Interviewer: A tryptophan stands out in the mostly helical site on our target, an HxlR family transcriptional regulator.

The target sequence is: MDVIGGRWRSVILSRLKEGVCRYGELRRRTPGISEKMLSQRLRELERDGLITRRDQGTVPPHVEYELTEEGRSLAPVLQALYDWGVGRAARTGTAIGS

The starting minibinder, 86 residues long, is: DDDERRRIAVSLLKKLSKKSLKKLYEILEDYRDEFIYDATKNDDDDDVDFLVSRILIIDRVIRIIRFMIDNGGDPVDFAELFDEDD

Folding the sequences together gives this model.
């Protein structure tokens, strides 16, 4: 079971920390996520004020995503909290997938 | 290492402005609500146990952040809030 909705948010933020990304680049850099899920997570991050979506209005479409100032501040915090939560589950002996 | 990961998270939380702490609080509440909803819809006992463990961790972090928002983010005793486990 894929129970980690926060995983995809953390992964997306991590990729955008490296720089501005187009939608296709994000999809390639987040293997295993469906296009529906990626689109949903991007809308959530934009609604939360963590990323900005920029549509350049070109043909073919050129939509870019980048961290907002708030996103740059919160992305490492969310990653650190996620890493701590994963480590805690492993420390308590909870086996994922066993 | 869990202690190192915890120290990093605490250090980063202490650097956030009150505005950023409030935003993070809202985001984590949404994540917790998603996990709760998923747990109520899940028939698999092993998956439910995993979801519950995540809910408890997120809920603990949410309480710490709310405490920081309410108290200006500077009590020496934050370590007790992060370290209390049964």
């Amino acid at each position: 079971m894929d129970v980690i909705g926060g995983r995809w948010r953390s992964v997306i933020l991590s990729r955008l920390k490296e720089g501005v990304c187009r939608y296709g680049e994000l999809r390639r850099r987040t293997p295993g996520i469906s296009e529906k899920m990626l689109s949903q997570r991007l809308r959530e991050l934009e609604r939360d004020g963590l990323i900005t979506r920029r549509d350049q209005g070109t043909v073919p479409p050129h939509v870019e995503y980048e961290l907002t100032e708030e996103g740059r501040s919160l992305a490492p915090v969310l990653q650190a909290l996620y890493d701590w939560g994963v480590g805690r589950a492993a420390r308590t002996g909870t086996a994922i997938g066993s | 290492d869990d202690d190192e990961r915890r120290r990093i998270a605490v250090s980063l939380l202490k650097k956030l402005s009150k505005k950023s702490l409030k935003k993070l609080y809202e985001i984590l509440e949404d994540y917790r609500d998603e996990f709760i909803y998923d747990a109520t819809k899940n028939d698999d006992d092993d998956d439910v146990d995993f979801l519950v463990s995540r809910i408890l961790i997120i809920d603990r972090v949410i309480r710490i952040i709310r405490f920081m928002i309410d108290n200006g983010g500077d009590p020496v005793d934050f370590a007790e809030l992060f370290d209390e486990d049964d």

What evidence do we have?

Designer: Every structure and every change in binding here is a computer prediction, with no laboratory measurement behind it. Each step mutates the template, meaning the best binder so far.

Interviewer: The first step changes lysine 19 to histidine, leucine 24 to isoleucine, asparagine 42 to leucine and arginine 54 to threonine. Leu24, in helix 2, rests on the target's Leu74 and Leu78; the others only graze the target.

Designer: Predicted affinity holds level, so the template stays. Ile24 keeps both partners and adds the target's Val77, while Leu42 meets its Met1. Losses elsewhere, including a hydrogen bond to target Arg9, may offset these gains.

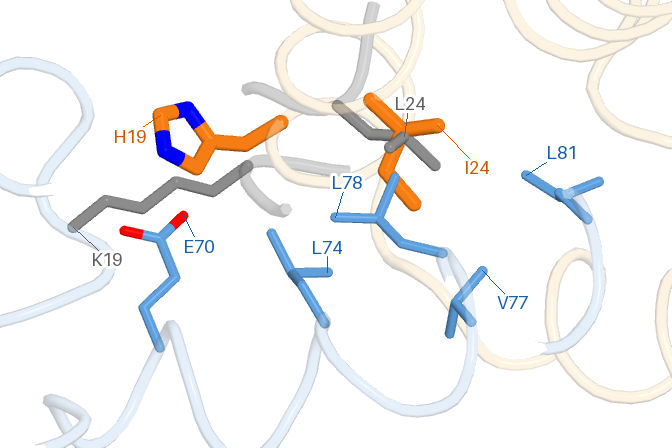
Leucine 24 to isoleucine and lysine 19 to histidine near target Glu70, Leu74 and Leu78, with old side chains gray, new ones orange and target residues blue. In every panel, a dashed line is a polar contact in that particular model; the text goes by what most predictions agree on, which may be fewer bonds.

Interviewer: What about alanine 9 to leucine, leucine 16 to phenylalanine, phenylalanine 50 to valine and isoleucine 57 to methionine? Their target partners include Ala80, Leu74, Ile4 and Gly85, respectively.

Designer: Predicted affinity falls, and the binder has no reliable placement. Reshaping four packing residues may spoil the fit, but none can be blamed individually.

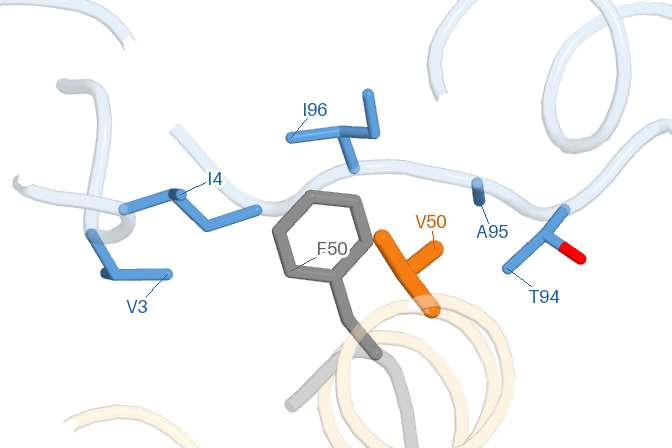
Phenylalanine 50 to valine, with target Val3, Ile4 and Ile96.

Interviewer: And leucine 12 to isoleucine alone? In helix 1, it lies against the target's Pro76 and Val77.

Designer: Predicted affinity falls here too. The docking becomes uncertain, so contacts offer no explanation. Isoleucine branches closer to the backbone, which may suit this helical position less well.

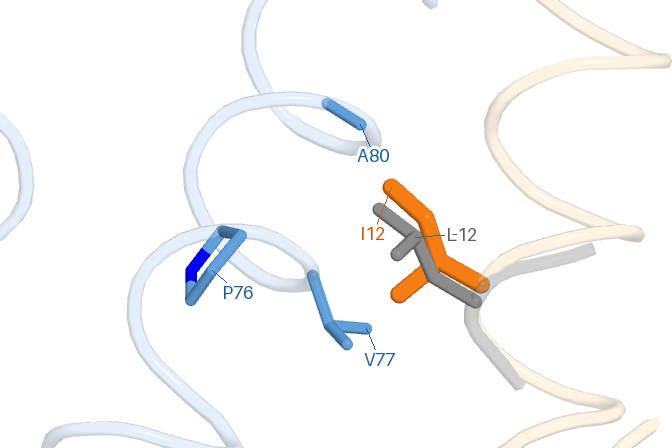
Leucine 12 to isoleucine, beside target Pro76, Val77 and Ala80.

Interviewer: Next come isoleucine 27 to threonine, aspartate 33 to glycine, leucine 51 to aspartate and valine 52 to serine. Ile27 touches the target's Asp48 and Leu50, and Leu51 its Val3; the others lack steady partners.

Designer: The result is a fall in predicted affinity, with no dependable bound arrangement. Charge at a hydrophobic contact or glycine within a helix could each contribute.

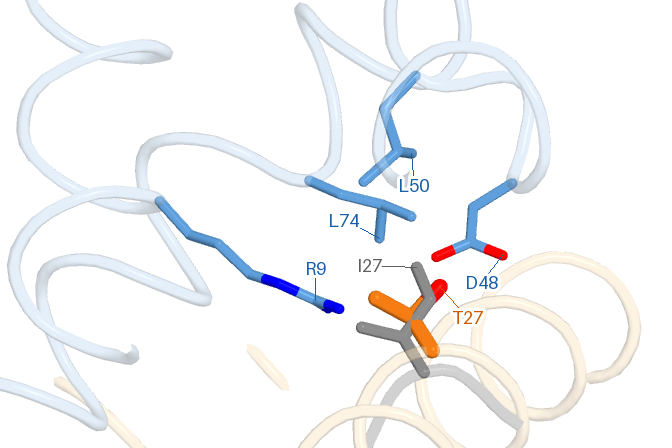
Isoleucine 27 to threonine, near target Asp48 and Leu50.

Interviewer: Take arginine 6 to lysine, lysine 23 to threonine, phenylalanine 35 to tyrosine and aspartate 85 to proline. On the target, the old residues respectively touch Trp84, hydrogen-bond to the Asp48 backbone, skim Gly5 and form a salt bridge with Arg88.

Designer: Predicted affinity hardly moves, and none is kept. Thr23 hydrogen-bonds to target Glu70 and Tyr35 meets target Ile4, perhaps compensating for the salt bridge that Pro85 gives up.

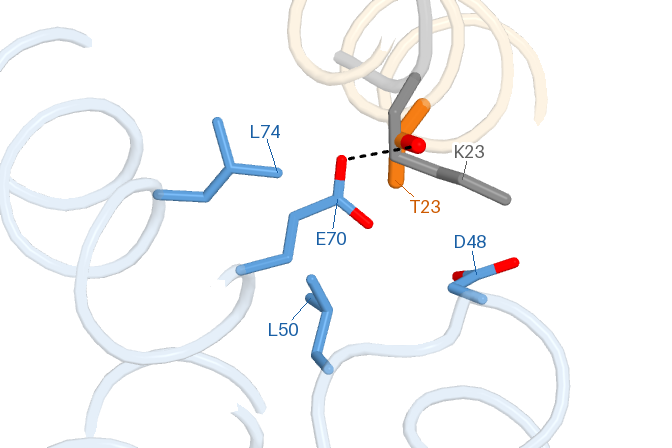
Lysine 23 to threonine, with target Asp48, Glu70 and Leu74.

Interviewer: How does arginine 54 to aspartate fare? This helix 3 residue just brushes the target's Val86.

Designer: Predicted affinity is about the same. Aspartate finds no steady partner, suggesting that neither charge contributes much in this template.

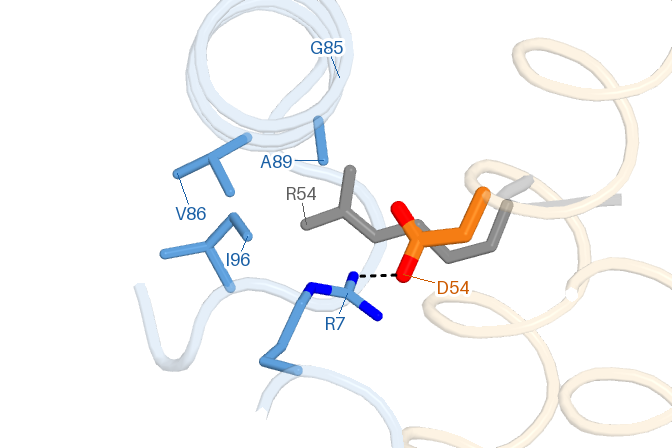
Arginine 54 to aspartate, near target Gly85, Val86 and Ala89.

Interviewer: Along that helix, isoleucine 57 to leucine alters a residue lying on the target's Gly85 and Arg88.

Designer: Predicted affinity rises, and Leu57 enters the template. It contacts the target's Trp84, Gly85 and Val86. Moving the branch outward probably fits the surface beside the tryptophan better.

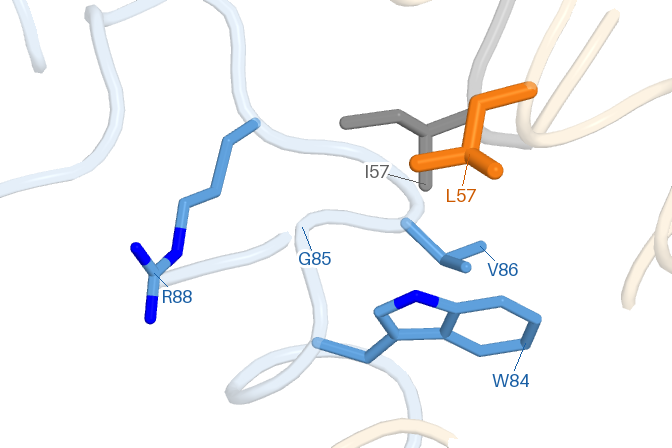
Isoleucine 57 to leucine, with target Trp84, Gly85, Val86 and Arg88.

Interviewer: Then alanine 9 to valine with isoleucine 58 to threonine? Ala9, in helix 1, touches target Ala80, and Ile58, in helix 3, touches target Val86.

Designer: Both carry forward, because predicted affinity rises. Val9 spans the target's Ala80 and Trp84, while Thr58 has no steady contact. The binder's Asp2 also engages target Trp84 and Arg88. Better coverage of the tryptophan may explain the gain, though neither mutation is isolated.

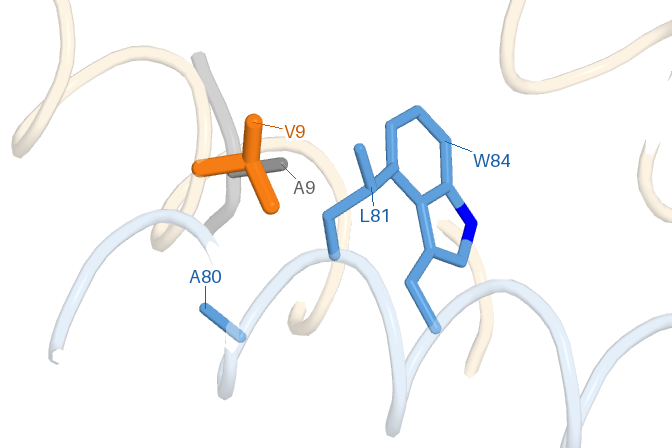
Alanine 9 to valine, beside target Ala80, Leu81 and Trp84.

Interviewer: What happens with leucine 13 to tryptophan, where helix 1 lightly touches the target's Val77?

Designer: Predicted affinity falls sharply. The new ring only skims target Val77 and Leu81, and the binder's Val9 loses target Trp84. The bulk probably disturbs neighboring packing.

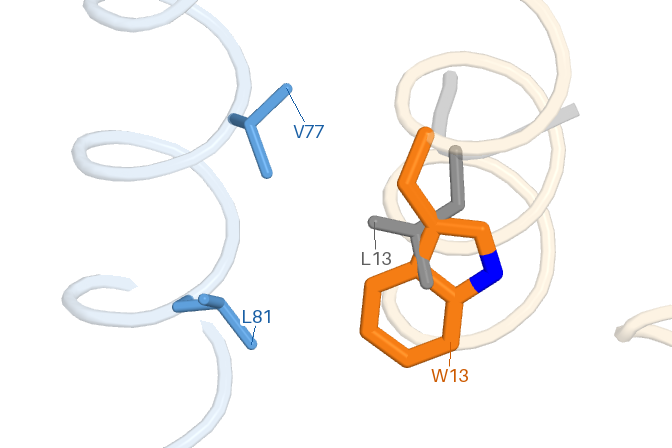
Leucine 13 to tryptophan, near target Val77 and Leu81.

Interviewer: And lysine 23 to glutamate, in helix 2? The lysine hydrogen-bonds to the target's Asp48 backbone and lies along its Glu70 and Leu74.

Designer: There is a large fall in predicted affinity. Those contacts vanish, and Glu23 puts negative charge near target Glu70. Repulsion is plausible, since uncharged threonine is tolerated here in an earlier combination.

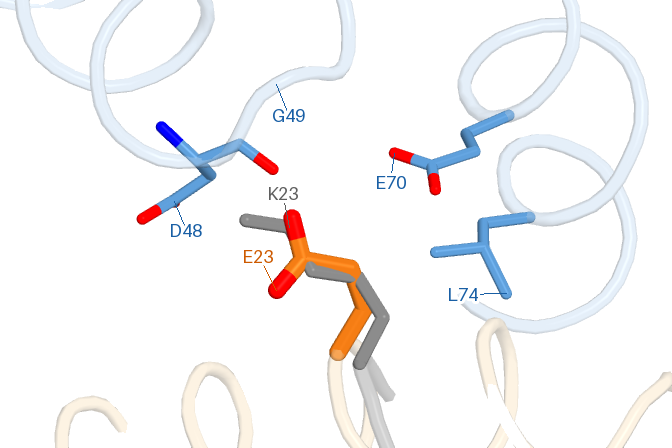
Lysine 23 to glutamate, with target Asp48, Glu70 and Leu74.

Interviewer: What does valine 9 to isoleucine do against the target's Ala80 and Trp84?

Designer: It leaves predicted affinity essentially unchanged, so valine stays. Ile9 also reaches target Leu81, but the binder's Val61 loses that same residue, possibly an even trade.

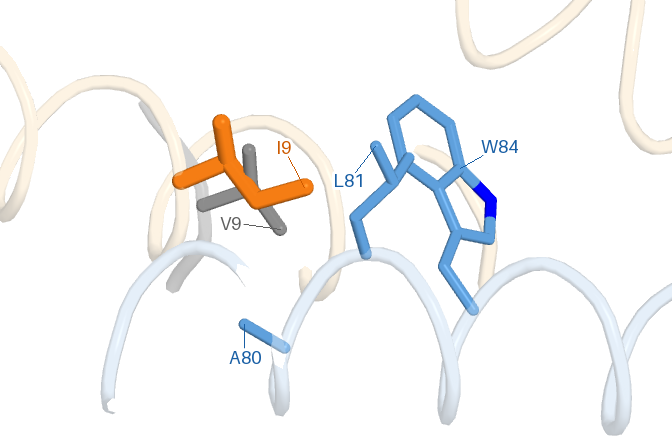
Valine 9 to isoleucine, beside target Ala80, Leu81 and Trp84.

Interviewer: Consider aspartate 1 to tyrosine, at the binder's tip, which grazes the target's Arg91.

Designer: Predicted affinity falls. Tyr1 settles against target Gly87 and Arg88, so the contacts don't explain the loss. Removing negative charge near those arginines might matter.

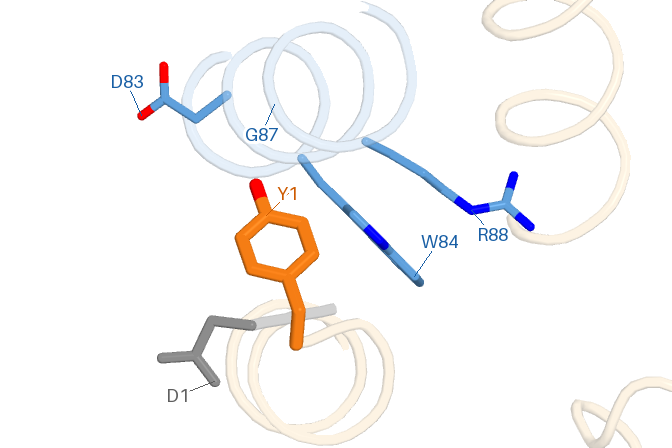
Aspartate 1 to tyrosine, near target Gly87 and Arg88.

Interviewer: Now arginine 54 to methionine. In the current template, the arginine hydrogen-bonds to the backbone of target Ile4 and Gly5 and touches target Gly85.

Designer: Predicted affinity rises, and Met54 is kept. It lies across the target's Leu81, Tyr82 and Gly85. A flexible nonpolar chain probably suits this hydrophobic patch, where glycine leaves room. Neither threonine nor aspartate makes such contacts in the earlier steps.

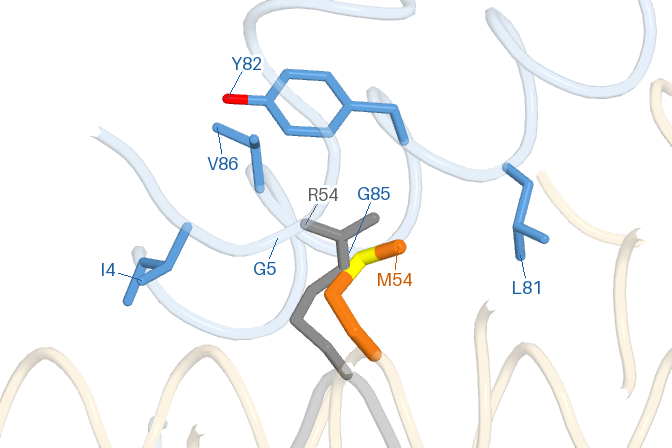
Arginine 54 to methionine, with target Leu81, Tyr82 and Gly85.

Interviewer: What about leucine 24 to glutamine? The leucine now sits on the target's Leu74 and Val77.

Designer: Predicted affinity falls steeply, and no trustworthy pose remains. Glutamine may bring its amide into a hydrophobic patch without finding a hydrogen-bond partner.

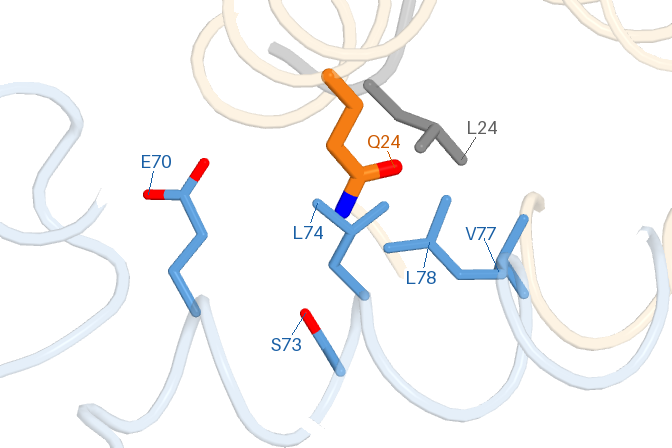
Leucine 24 to glutamine, near target Ser73, Leu74 and Val77.

Interviewer: And aspartate 47 to alanine, where helix 3 meets the target's Ile4?

Designer: No real change in predicted affinity follows, and aspartate stays. Ala47 scarcely reaches that isoleucine, while the binder's Arg5 picks up target Asp83. The original contact seems dispensable.

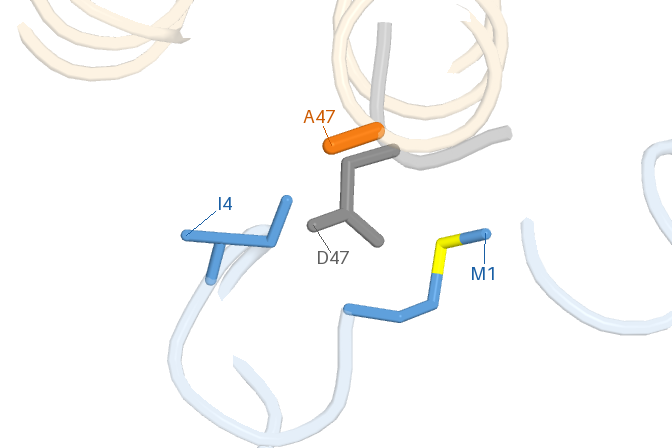
Aspartate 47 to alanine, beside target Met1 and Ile4.

Interviewer: Another step combines isoleucine 8 to tyrosine, leucine 24 to valine, phenylalanine 50 to methionine and arginine 60 to lysine. Leu24 touches target Leu74 and Val77, and Phe50 covers a target patch including Ile4, Tyr82, Gly85 and Val86. The others make glancing contacts.

Designer: Predicted affinity falls a long way. Val24 loses target Val77, and Met50 leaves target Tyr82, Gly85 and Val86 for loop residues such as Thr94 and Ile96. Tyr8 gains packing on target Ala80. Poorer fit at positions 24 and 50 is a likely cause, but their effects can't be separated.

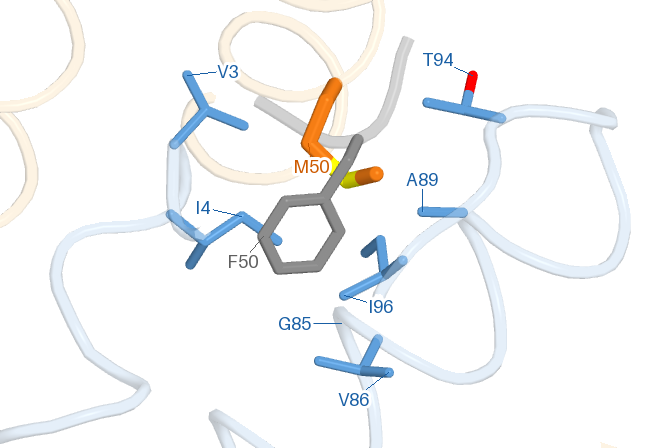
Phenylalanine 50 to methionine, with target Ile4, Gly85, Thr94 and Ile96.

Interviewer: How about leucine 24 to asparagine, again starting from contacts with target Leu74 and Val77?

Designer: Predicted affinity stays about level, and leucine remains. Asn24 keeps target Leu74 and hydrogen-bonds to target Ser73. Being shorter than glutamine, it may place its amide where that bond offsets lost packing.

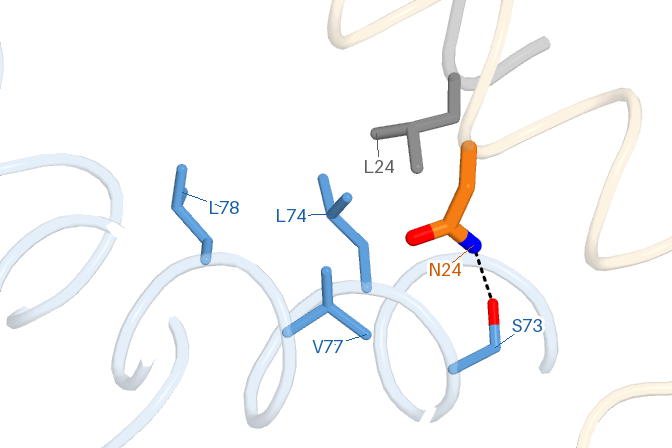
Leucine 24 to asparagine, near target Ser73, Leu74 and Val77.

Interviewer: And arginine 6 to lysine by itself? In helix 1, it leans on the target's Trp84.

Designer: Predicted affinity is steady, so the template stands. Lysine touches the same ring, suggesting that either long side chain can cover it.

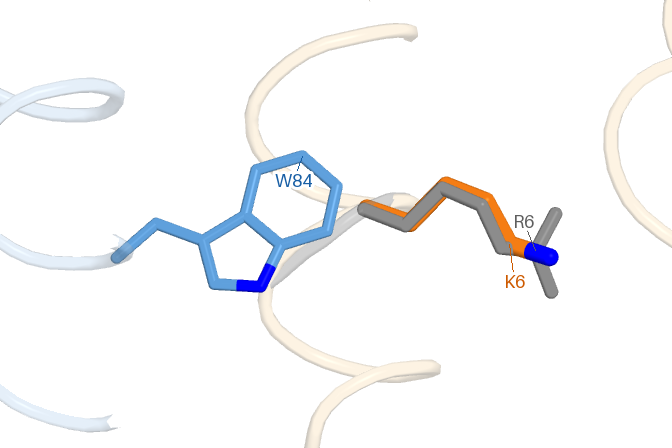
Arginine 6 to lysine, beside target Trp84.

Interviewer: What of aspartate 1 to serine, isoleucine 27 to threonine, tyrosine 31 to phenylalanine and phenylalanine 35 to tyrosine? Asp1 has no steady partner. In helix 2, Ile27 touches target Asp48 and Leu50, Tyr31 hydrogen-bonds to target Arg9 and touches its Leu78, and Phe35 meets target Gly5.

Designer: Predicted affinity rises, and all four are kept. Phe31 loses the hydrogen bond but rests against target Arg9, Ser10 and Leu78, while the binder's Asp30 gains a salt bridge to that arginine. Tyr35 moves onto target Gly6 and Arg7, Thr27 makes only faint contacts, and Ser1 stays free. Helix 2 may sit better overall, though no single mutation earns the credit.

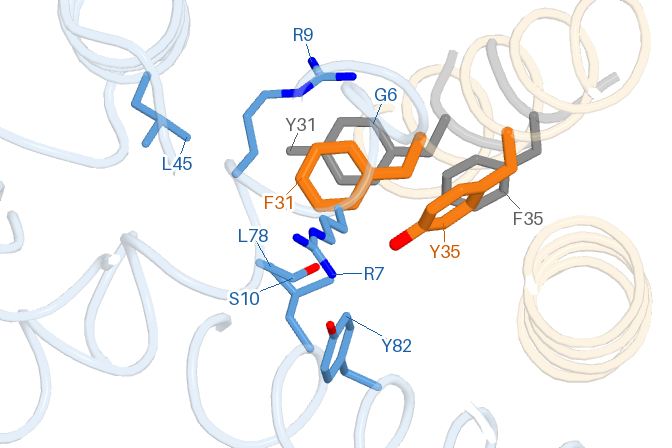
Tyrosine 31 to phenylalanine and phenylalanine 35 to tyrosine, with target Gly6, Arg7, Arg9, Ser10 and Leu78.

Interviewer: Which design comes out best?

Designer: That one, with predicted affinity far above the start. It carries Ser1, Val9, Thr27, Phe31, Tyr35, Met54, Leu57 and Thr58.

Its sequence is: SDDERRRIVVSLLKKLSKKSLKKLYETLEDFRDEYIYDATKNDDDDDVDFLVSMILLTDRVIRIIRFMIDNGGDPVDFAELFDEDD

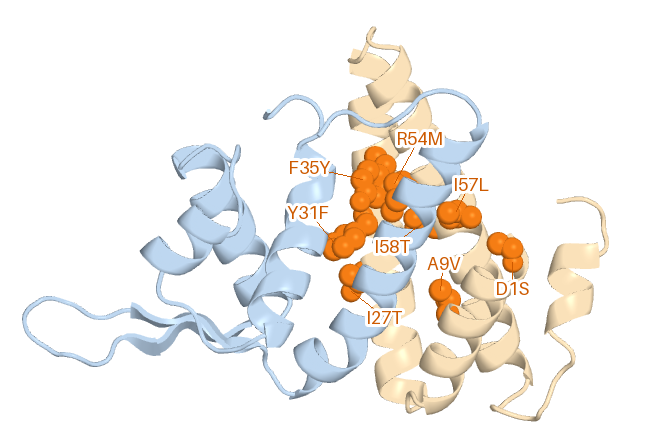
The whole final complex, with the target pale blue, the binder pale orange and side chains that differ from the start as orange spheres.

Interviewer: So what does this target want from a binder?

Designer: The predictions favor well-fitted nonpolar side chains along the target helix from Leu74 to Val86. On the binder, that means valine or isoleucine at 9 and leucine at 57 beside target Trp84, with arginine or lysine at 6 covering the ring. It also means methionine at 54 and probably phenylalanine at 50 over target Tyr82 and Gly85, and leucines at 12, 13 and 24 around target Val77. Asparagine is tolerated at 24.

Around target Arg9, the favored binder has aromatic rings at 31 and 35 and acidic residues at 30 and 34. Its Lys23 reaches the target's Asp48 backbone, and its Asp2 bonds to target Trp84 and Arg91.

The predictions argue against negative charge at binder position 23, tryptophan at 13, isoleucine at 12, glutamine at 24 and tyrosine at 1. Shape and reach appear to matter more than added bulk.